The binder covers a surface of a DUF370 domain-containing protein from Bacillales where helices lie beside strands and a loop. The helical side carries several charged residues, while the neighboring region offers hydrophobic side chains and exposed backbone. The binder is a nanobody (VHH), and each chain is numbered sequentially, without an antibody numbering scheme.

Target sequence (possibly one domain of the protein): MFLHLGEDIVLQTKEIVAIIDSNLAEESEILKEFIDVNNKKNNIVHISDGTVKSIVVTENKVYFSPLTAVTLKRRSQYIYELEMVSE

Starting binder: DVQLVESGGGLVHPGGSLRLSCAASGRTSGVLGYGWFRQAPGKDREFVAAIKIIGGRTYYADSVQGRFTISRDNDKNSVYLQMNSLKPEDTAVYYCAAKGSYSSPLEPEDFDYWGRGTQVTVSS

Predicted complex (target, then binder):
């Protein structure tokens, strides 16, 4: 199953470790440090040039998405629920 | 290796308006914030406004709050400063700046890249 992060970037839902709202980054020193470490390592993929509304963490990379964490979480949960429904 | 080029400065009467532009080029993918600073003759460089890429939150010095607006244009990779209700005290060279650190403060030493500056003069 695939999750669109915006633009033409797609991830398999099983690759996703965390989906973090951008508002939490301003309130957490741990998240600020995490962002800075990954930025210094060139480990961040920008989905678009626009405002970053969510941060999607995978085992290998960190993605800056223009979509909210709520939107991405709803999409991933809806897909999972559809897979659980038997015919 | 981010390059910043300011434009839009000039001479205006008190109460007038100017819009400054900052074109960013190079490896901008590492930039997490943009800001405007200004320096009047004989004074230290001071913070004016900033915008963070994560969340799009804006910050303003008290002296410009309500009069100046910082914004970004994603398509043109540009940052703007709309300056309204200009006062003689706003006379300065205005600098565009960019930072790669999300956590660091909004002080001049926390910005990694700087433009050459554009002169703004407010005079009757």
């Amino acid at each position: 199953m695939f999750l669109h992060l915006g633009e033409d970037i797609v991830l398999q839902t099983k690759e996703i470790v965390a989906i973090i709202d951008s508002n939490l980054a301003e309130e957490s020193e741990i998240l600020k440090e995490f962002i800075d470490v990954n930025n210094k390592k060139n480990n961040i993929v920008h989905i678009s040039d626009g405002t970053v509304k969510s941060i999607v963490v995978t085992e290998n990379k960190v993605y800056f998405s223009p979509l909210t964490a709520v939107t991405l979480k709803r999409r991933s949960q809806y897909i999972y629920e559809l897979e659980m429904v038997s015919e | 290796d981010v390059q910043l080029v300011e434009s839009g400065g000039g001479l205006v009467h008190p109460g007038g308006s100017l819009r400054l532009s900052c074109a960013a080029s190079g490896r901008t993918s590492g930039v997490l914030g943009y800001g405007w600073f200004r320096q009047a003759p004989g004074k230290d460089r001071e913070f004016v406004a900033a915008i963070k890429i994560i969340g799009g939150r804006t910050y303003y010095a008290d002296s410009v709050q309500g009069r100046f607006t910082i914004s970004r244009d994603n398509d043109k990779n540009s940052v703007y400063l709309q300056m309204n209700s200009l006062k003689p005290e706003d006379t300065a060279v205005y600098y565009c700046a960019a930072k790669g650190s999300y956590s660091s403060p909004l002080e001049p030493e926390d910005f990694d890249y700087w433009g050459r500056g554009t002169q703004v003069t407010v005079s009757s």

All structures and effects described here come from computational prediction, and none has been confirmed by experiment.

Of the binder's three variable loops, CDR1 reaches target Asn39, His46 and Phe64. CDR2 pairs its backbone with target Val52 and meets Glu26, and CDR3 lies along the helix bearing target Lys32, Ile35 and Asp36. Each design is made from the baseline, the best binder so far, and compared with it. Substitutions are always in the binder.

The first design has serine in place of Gly55, a CDR2 residue whose backbone hydrogen-bonds to that of target Val52. It is a poorer predicted binder. The serine bonds to target Glu26 instead, and both Gly55's and Ile53's backbone links to Val52 disappear. A side chain here probably disturbs the close fit of the loop.

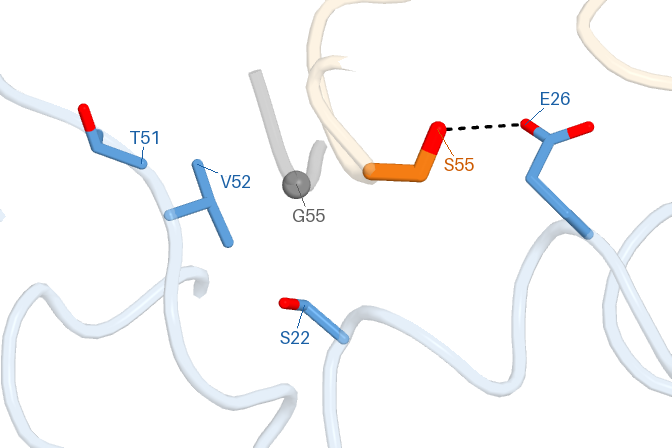
Serine in place of Gly55 near target Glu26 and Val52, with the old side chain gray, the new one orange and target residues blue. Each close-up shows one of several predicted models, with close polar atoms joined by dashes; a bond that most other predictions lack is treated as absent in the text.

The next design puts glutamate in place of Tyr102 in CDR3, which packs against target Ala25, Glu26, Lys32 and Ile35 and hydrogen-bonds to Glu26 and Asp36. The substitution is computed to be favorable, and this design becomes the baseline. Glutamate keeps only the Lys32 packing and the backbone bond to Asp36, while binder Lys52 moves near target Lys32. A negative charge may suit these lysines, but no salt bridge to it appears, so the contacts leave the gain largely unexplained.

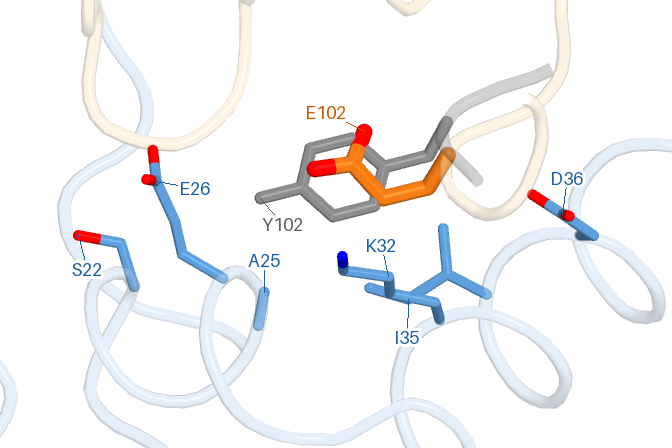
Glutamate in place of Tyr102, with target Ala25, Glu26, Lys32, Ile35 and Asp36.

Glutamine in place of Lys52, leucine in place of Ile54 and glutamine in place of Gly100 are tested together. Lys52 sits near target Lys32, Ile54 nestles among target Ser22, Ile35, Val52 and Phe64, and the Gly100 backbone bonds to target Asn39. This design is expected to be a much weaker binder. Gln52 makes no lasting contact and Gln100 keeps the backbone bond. Leu54 trades target Ser22 and Ile35 for Ile55, and binder Ile53 loses its backbone pairing. Reshaping of CDR2 is a plausible cause, though no substitution is isolated.

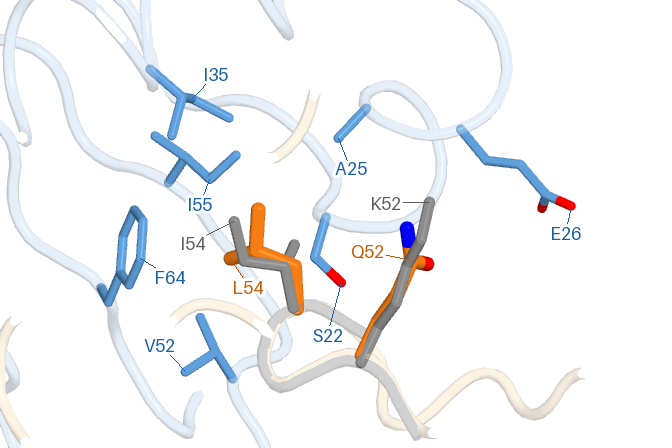
Leucine in place of Ile54 and glutamine in place of Lys52, with target Ser22, Ile35, Val52, Ile55 and Phe64.

Another design has tyrosine in place of Ser29 (CDR1), alanine in place of Gly56 (CDR2) and lysine in place of Ser103 (CDR3). Ser29 bonds through its backbone to target His46, Gly56 grazes target Thr51, and Ser103 rests on target Lys32 and bonds to Asp36 through both backbone and hydroxyl. The combination is computed to be unfavorable. The backbone bonds survive, Ala56 packs against Thr51, and Lys103 forms a salt bridge with target Glu33. These gains may not repay the lost hydroxyl bond and Lys32 packing.

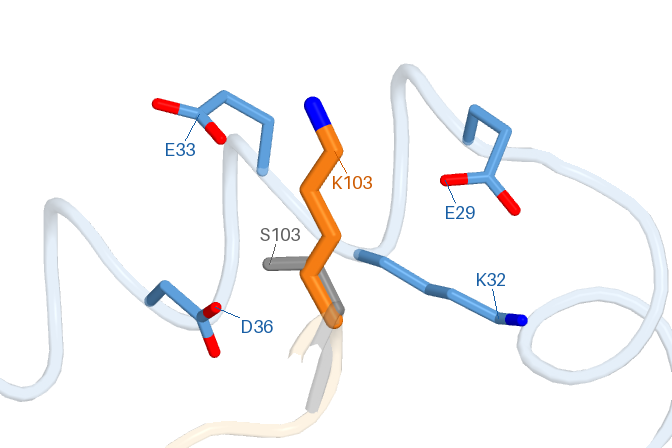
Lysine in place of Ser103, with target Glu29, Lys32, Glu33 and Asp36.

Valine in place of Leu32 shortens a CDR1 side chain that lies against target Asn39 and Phe64. The result is a poorer predicted binder. Valine only brushes Asn39 and no longer reaches Phe64, suggesting that leucine's length is needed to cover the aromatic ring.

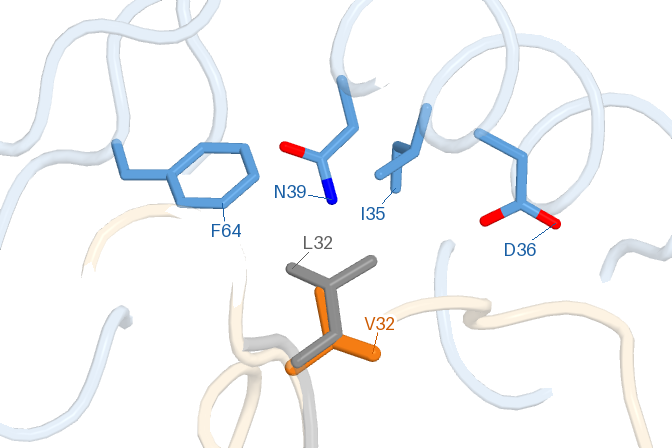
Valine in place of Leu32, with target Asn39 and Phe64.

Tryptophan in place of Ile53 alters a CDR2 residue that pairs its backbone with target Val52. The substitution is predicted to be severely damaging. The pairing persists, but tryptophan adds no contact, and a salt bridge that the baseline makes between binder Arg57 and target Glu26 is lost. The broad, rigid ring may shift the loop.

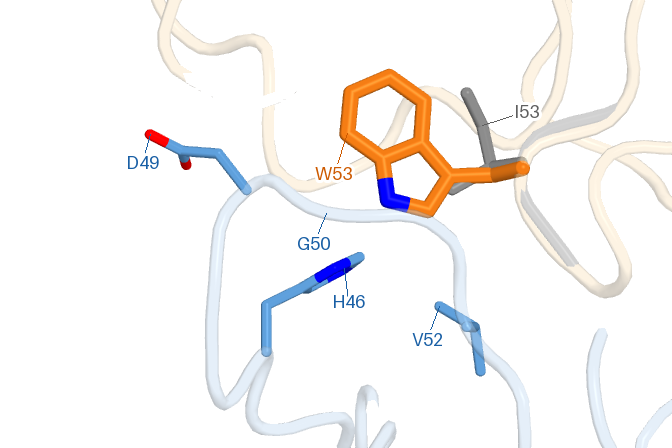
Tryptophan in place of Ile53, with target His46, Asp49, Gly50 and Val52.

With tyrosine in place of Leu32, an aromatic ring takes over the packing against target Asn39 and Phe64. A much weaker binder is expected. Tyrosine adds contact with target Ile35 and a hydrogen bond to Asn39, but binder Gly30 and Gly100 lose their backbone bonds to Asn39, and the Arg57 salt bridge breaks. The ring seems to push the surrounding loops out of position.

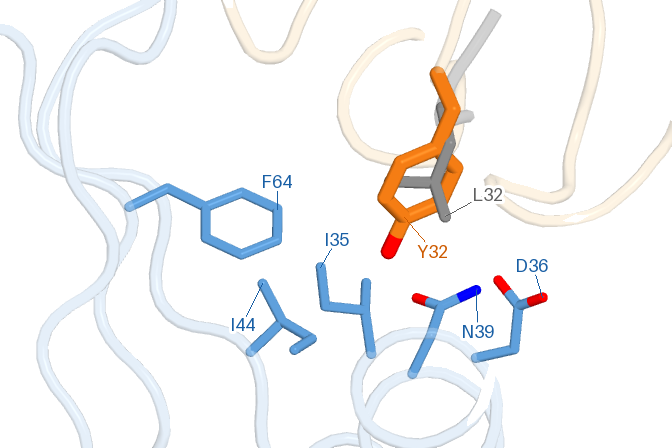
Tyrosine in place of Leu32, with target Ile35, Asn39 and Phe64.

The next design combines lysine in place of Ser29, tyrosine in place of Lys52 and tyrosine in place of Glu102. The outgoing residues respectively bond to target His46, sit near target Lys32, and touch target Lys32 and Asp36. This design is a better predicted binder and becomes the baseline. Lys29 keeps the backbone bond, and Tyr52 has no persistent contact. Tyr102 packs against target Ala25, Lys32 and Ile35 and bonds to the Glu26 backbone, while binder Ile53 gains packing on target Val52 and Phe64. Relief of lysine-to-lysine repulsion and broader packing may both contribute, but their shares cannot be separated.

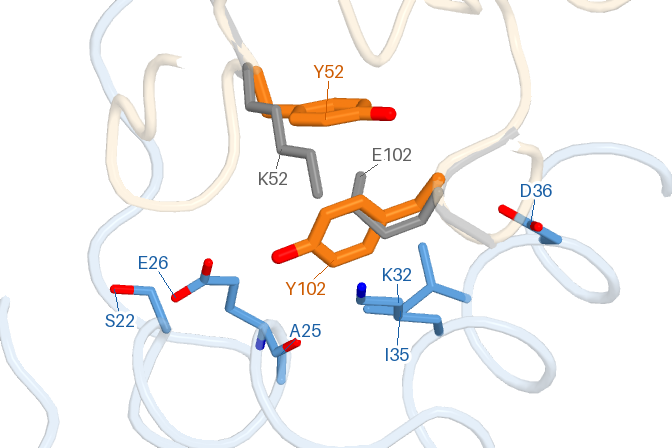
Tyrosine in place of both Glu102 and Lys52, with target Ala25, Glu26, Lys32, Ile35 and Asp36.

Arginine in place of Tyr102 replaces the ring that now spans target Ala25, Lys32 and Ile35. It is computed to be highly unfavorable, and no reliable binding arrangement emerges. A positive charge beside target Lys32 is a likely liability, consistent with the earlier gain from glutamate.

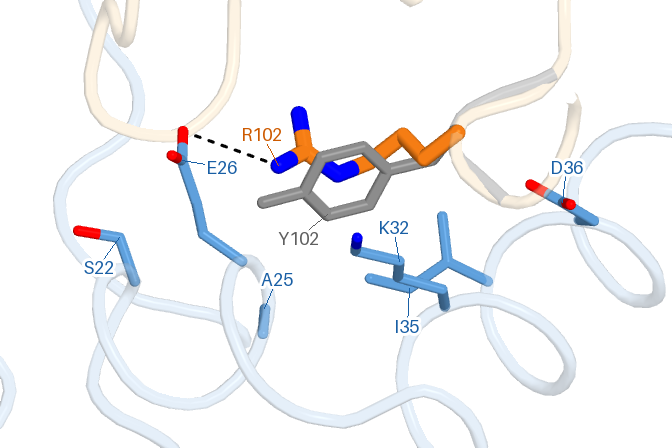
Arginine in place of Tyr102, with target Ala25, Glu26, Lys32 and Ile35.

Glutamine in place of Ile54 introduces an amide where isoleucine fits among target Ser22, Ile35, Val52 and Phe64. The design is a far poorer predicted binder and cannot be placed confidently on the target. This mostly hydrophobic patch probably offers too little hydrogen bonding to compensate for burying a polar group.

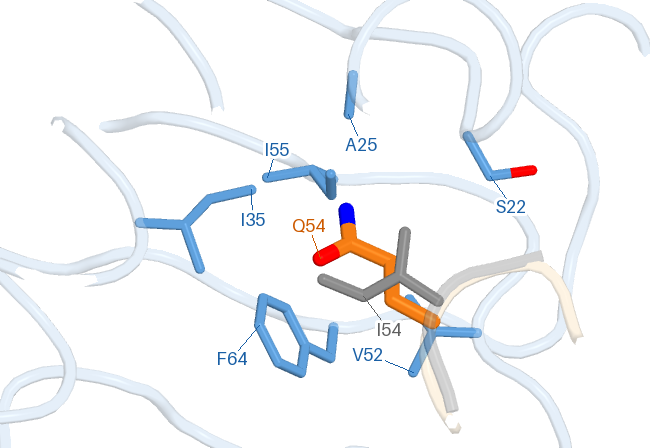
Glutamine in place of Ile54, laid onto the baseline pose, with target Ser22, Ile35, Val52 and Phe64.

A further design carries threonine in place of Ile53, tyrosine in place of Ser101 and leucine in place of Ser103. Ile53 packs against target Val52 and Phe64, and both CDR3 serines hydrogen-bond to target Asp36. Together the substitutions are predicted to be very damaging, leaving the complex poorly defined. Loss of the small hydrogen-bond donors at Asp36 could be responsible, as could reduced packing in CDR2.

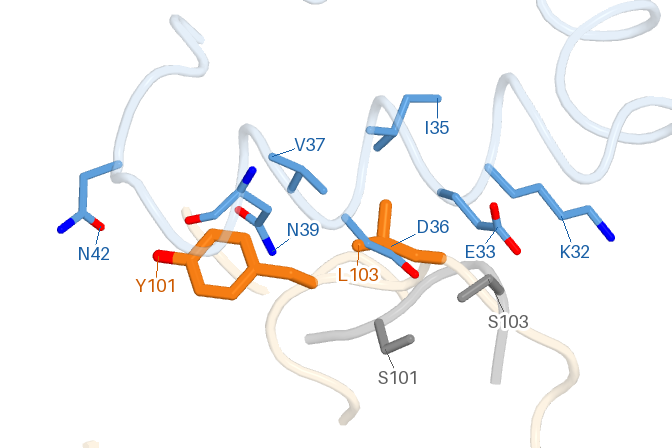
Leucine in place of Ser103 and tyrosine in place of Ser101, laid onto the baseline pose, with target Lys32, Asp36 and Asn39.

Arginine in place of Ile53 brings a long, charged side chain to the position that touches target Val52 and Phe64. It is predicted to be tolerated, with about the same outcome as the baseline, which is retained. Arginine keeps the Val52 pairing and packing, leaves Phe64, and hydrogen-bonds to target His46 and the Ser48 backbone. Unlike tryptophan, its flexible chain apparently finds polar partners that offset the cost.

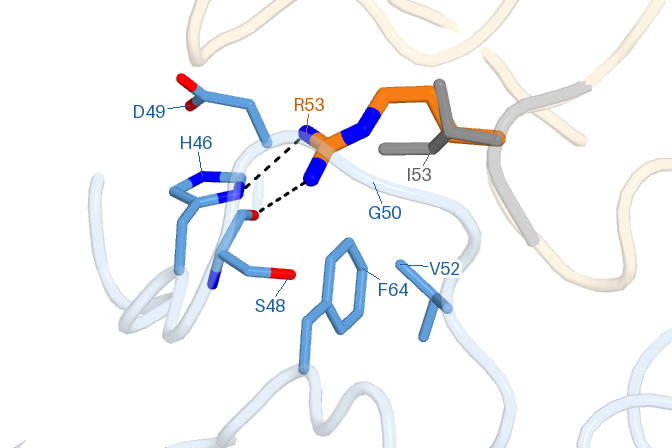
Arginine in place of Ile53, with target His46, Ser48, Val52 and Phe64.

Isoleucine in place of Gly30 and valine in place of Gly55 accompany aspartate in place of Ser103. The glycine backbones bond to target Asn39 and Val52, respectively, and the serine bonds to target Asp36. This design is expected to bind far more weakly. The backbone bonds hold and Val55 touches target Ser22 and Asn23, but binder Ile54 slips off Val52. Asp103 lies near target Glu29 and Asp36, and binder Ser101 loses its Asp36 bond. Charge repulsion and crowding of CDR2 are both plausible causes.

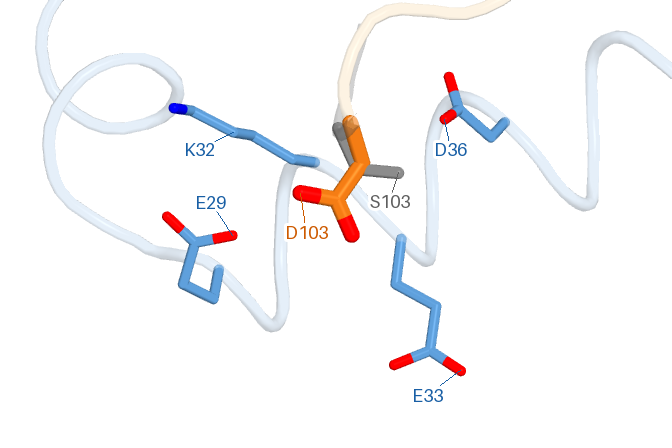
Aspartate in place of Ser103, with target Glu29, Lys32, Glu33 and Asp36.

Within CDR3, leucine in place of Ser101, phenylalanine in place of Tyr102 and leucine in place of Ser103 remove the hydroxyls that bond to target Asp36 and Glu26. The set is computed to be strongly unfavorable. No dependable pose remains, which suggests that hydrophobic side chains alone cannot hold this charged helical face.

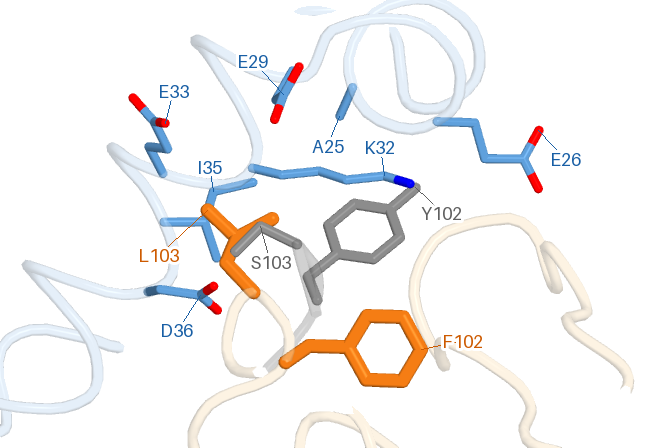
Phenylalanine in place of Tyr102 and leucine in place of Ser103, with target Glu26, Lys32, Ile35 and Asp36.

The same stretch, which bonds to target Asp36 and covers Ala25, Lys32 and Ile35, next receives tyrosine in place of Ser101, alanine in place of Tyr102 and leucine in place of Ser103. This is a much poorer predicted binder, with an uncertain position on the target. Replacing both serines is again a likely cause, and alanine also gives up the ring's packing surface.

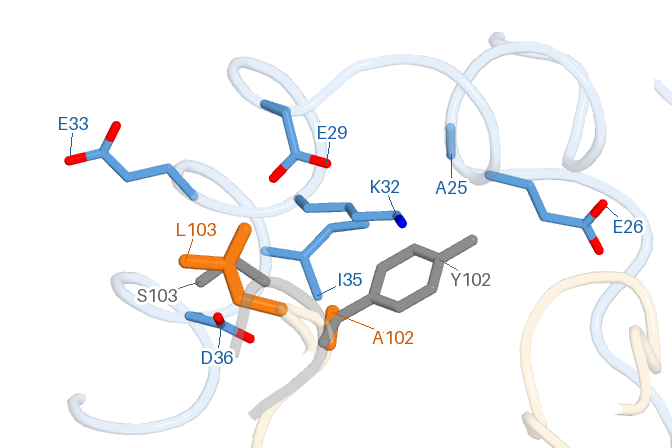
Alanine in place of Tyr102 and leucine in place of Ser103, with target Ala25, Lys32, Ile35 and Asp36.

Alanine in place of Gly56, tryptophan in place of Tyr59 and arginine in place of Tyr102 form the next design. Gly56 lightly contacts target Thr51, Tyr59 in CDR2 bonds to target Glu26, and Tyr102 lies against the helices. The combination is predicted to be highly damaging and yields no trustworthy pose. Arg102 does this on its own, so little can be inferred about the other substitutions.

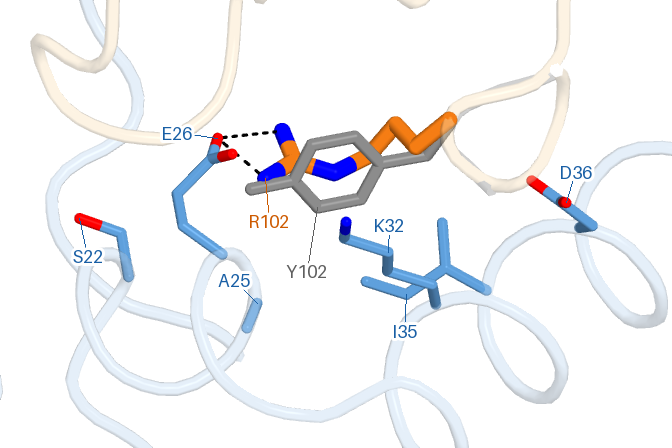
Arginine in place of Tyr102, with target Ser22, Ala25, Glu26, Lys32 and Ile35.

Another design uses arginine in place of Lys29, arginine in place of Ser101 and glutamate in place of Tyr102, at positions touching target His46, Asp36 and Lys32, respectively. It is expected to be a far weaker binder. Arg29 forms a salt bridge with target Asp49, but Arg101 and Glu102 make no stable contact, and binder Tyr59 loses target Glu26. Since Glu102 is favorable in an earlier background, the arginines or the altered context may be what dislodges CDR3.

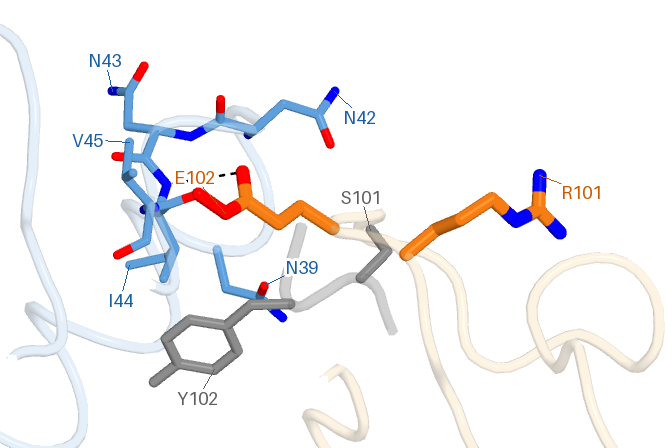
Glutamate in place of Tyr102 and arginine in place of Ser101, with the baseline laid onto the new pose, near target Asn39, Asn42 and Ile44.

Phenylalanine in place of Leu32 sets a ring without a hydroxyl where leucine meets target Asn39 and Phe64. The substitution is computed to be unfavorable. The ring adds contact with target Ile35, but binder Gly30 loses its Asn39 bond and binder Ile53 loses its packing. As with tyrosine, the extra bulk appears to displace neighbors.

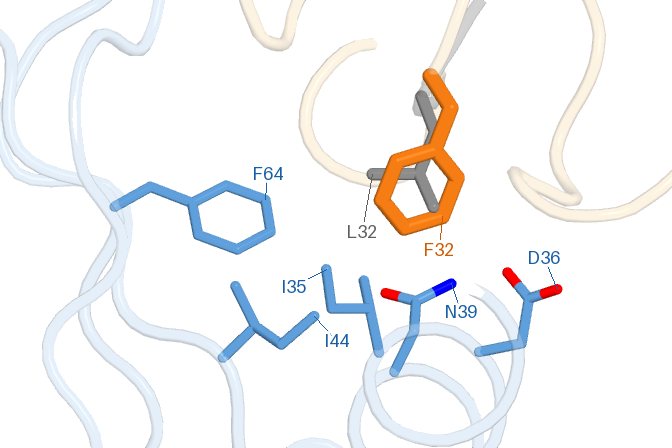
Phenylalanine in place of Leu32, with target Ile35, Asn39 and Phe64.

Asparagine in place of Gly55 adds a polar side chain at the backbone pairing with target Val52. A poorer predicted binder results. The pairing survives and asparagine touches target Ser22, but binder Ile54 no longer packs against Val52. Glycine probably permits a snugger fit than the side chains tried here.

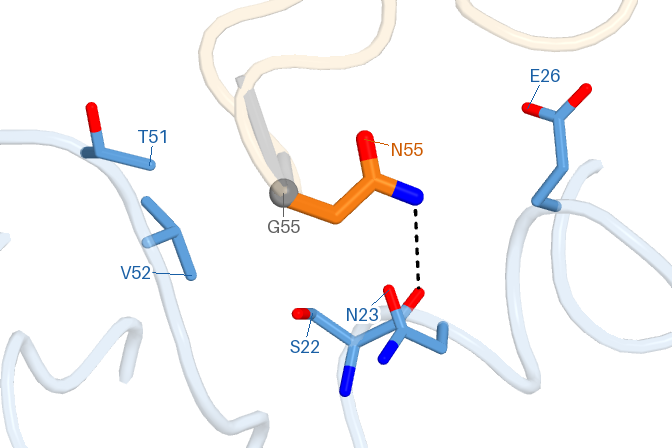
Asparagine in place of Gly55, with target Ser22, Asn23 and Val52.

The best design overall differs from the start by lysine in place of Ser29 and tyrosine in place of Lys52, with Tyr102 restored. It is a better predicted binder than the starting nanobody, and its interface is modelled with moderate confidence.

Final binder: DVQLVESGGGLVHPGGSLRLSCAASGRTKGVLGYGWFRQAPGKDREFVAAIYIIGGRTYYADSVQGRFTISRDNDKNSVYLQMNSLKPEDTAVYYCAAKGSYSSPLEPEDFDYWGRGTQVTVSS

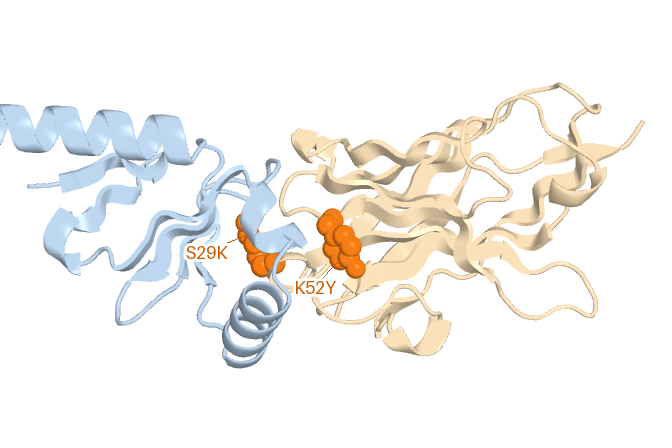
The final complex, with the target pale blue, the binder pale orange and side chains that differ from the start as orange spheres.

On the hydrophobic patch formed by target Ile35, Val52 and Phe64, the predictions favor closely sized aliphatic side chains: leucine at binder position 32 and isoleucine at 54. Glycine at 55 suits the backbone pairing with target Val52, and position 53 accepts isoleucine or arginine. Along the helices, the favored binder has serines at 101 and 103 bonding to target Asp36, although neither is tested alone. Position 102 takes tyrosine alongside a neutral residue at 52, or glutamate in the background containing Lys52. Binder Arg57 and Tyr59 engage target Glu26, and the backbones of Gly30 and Gly100 hold target Asn39.

The predictions disfavor shorter or aromatic side chains at binder position 32, tryptophan at 53, a polar amide at 54, added side chains at 55 and arginine at 102. Combinations that replace the CDR3 serines with bulky or charged residues also fare poorly. On this surface, a new contact is seldom predicted to help if it displaces the backbone bonds and packing around it.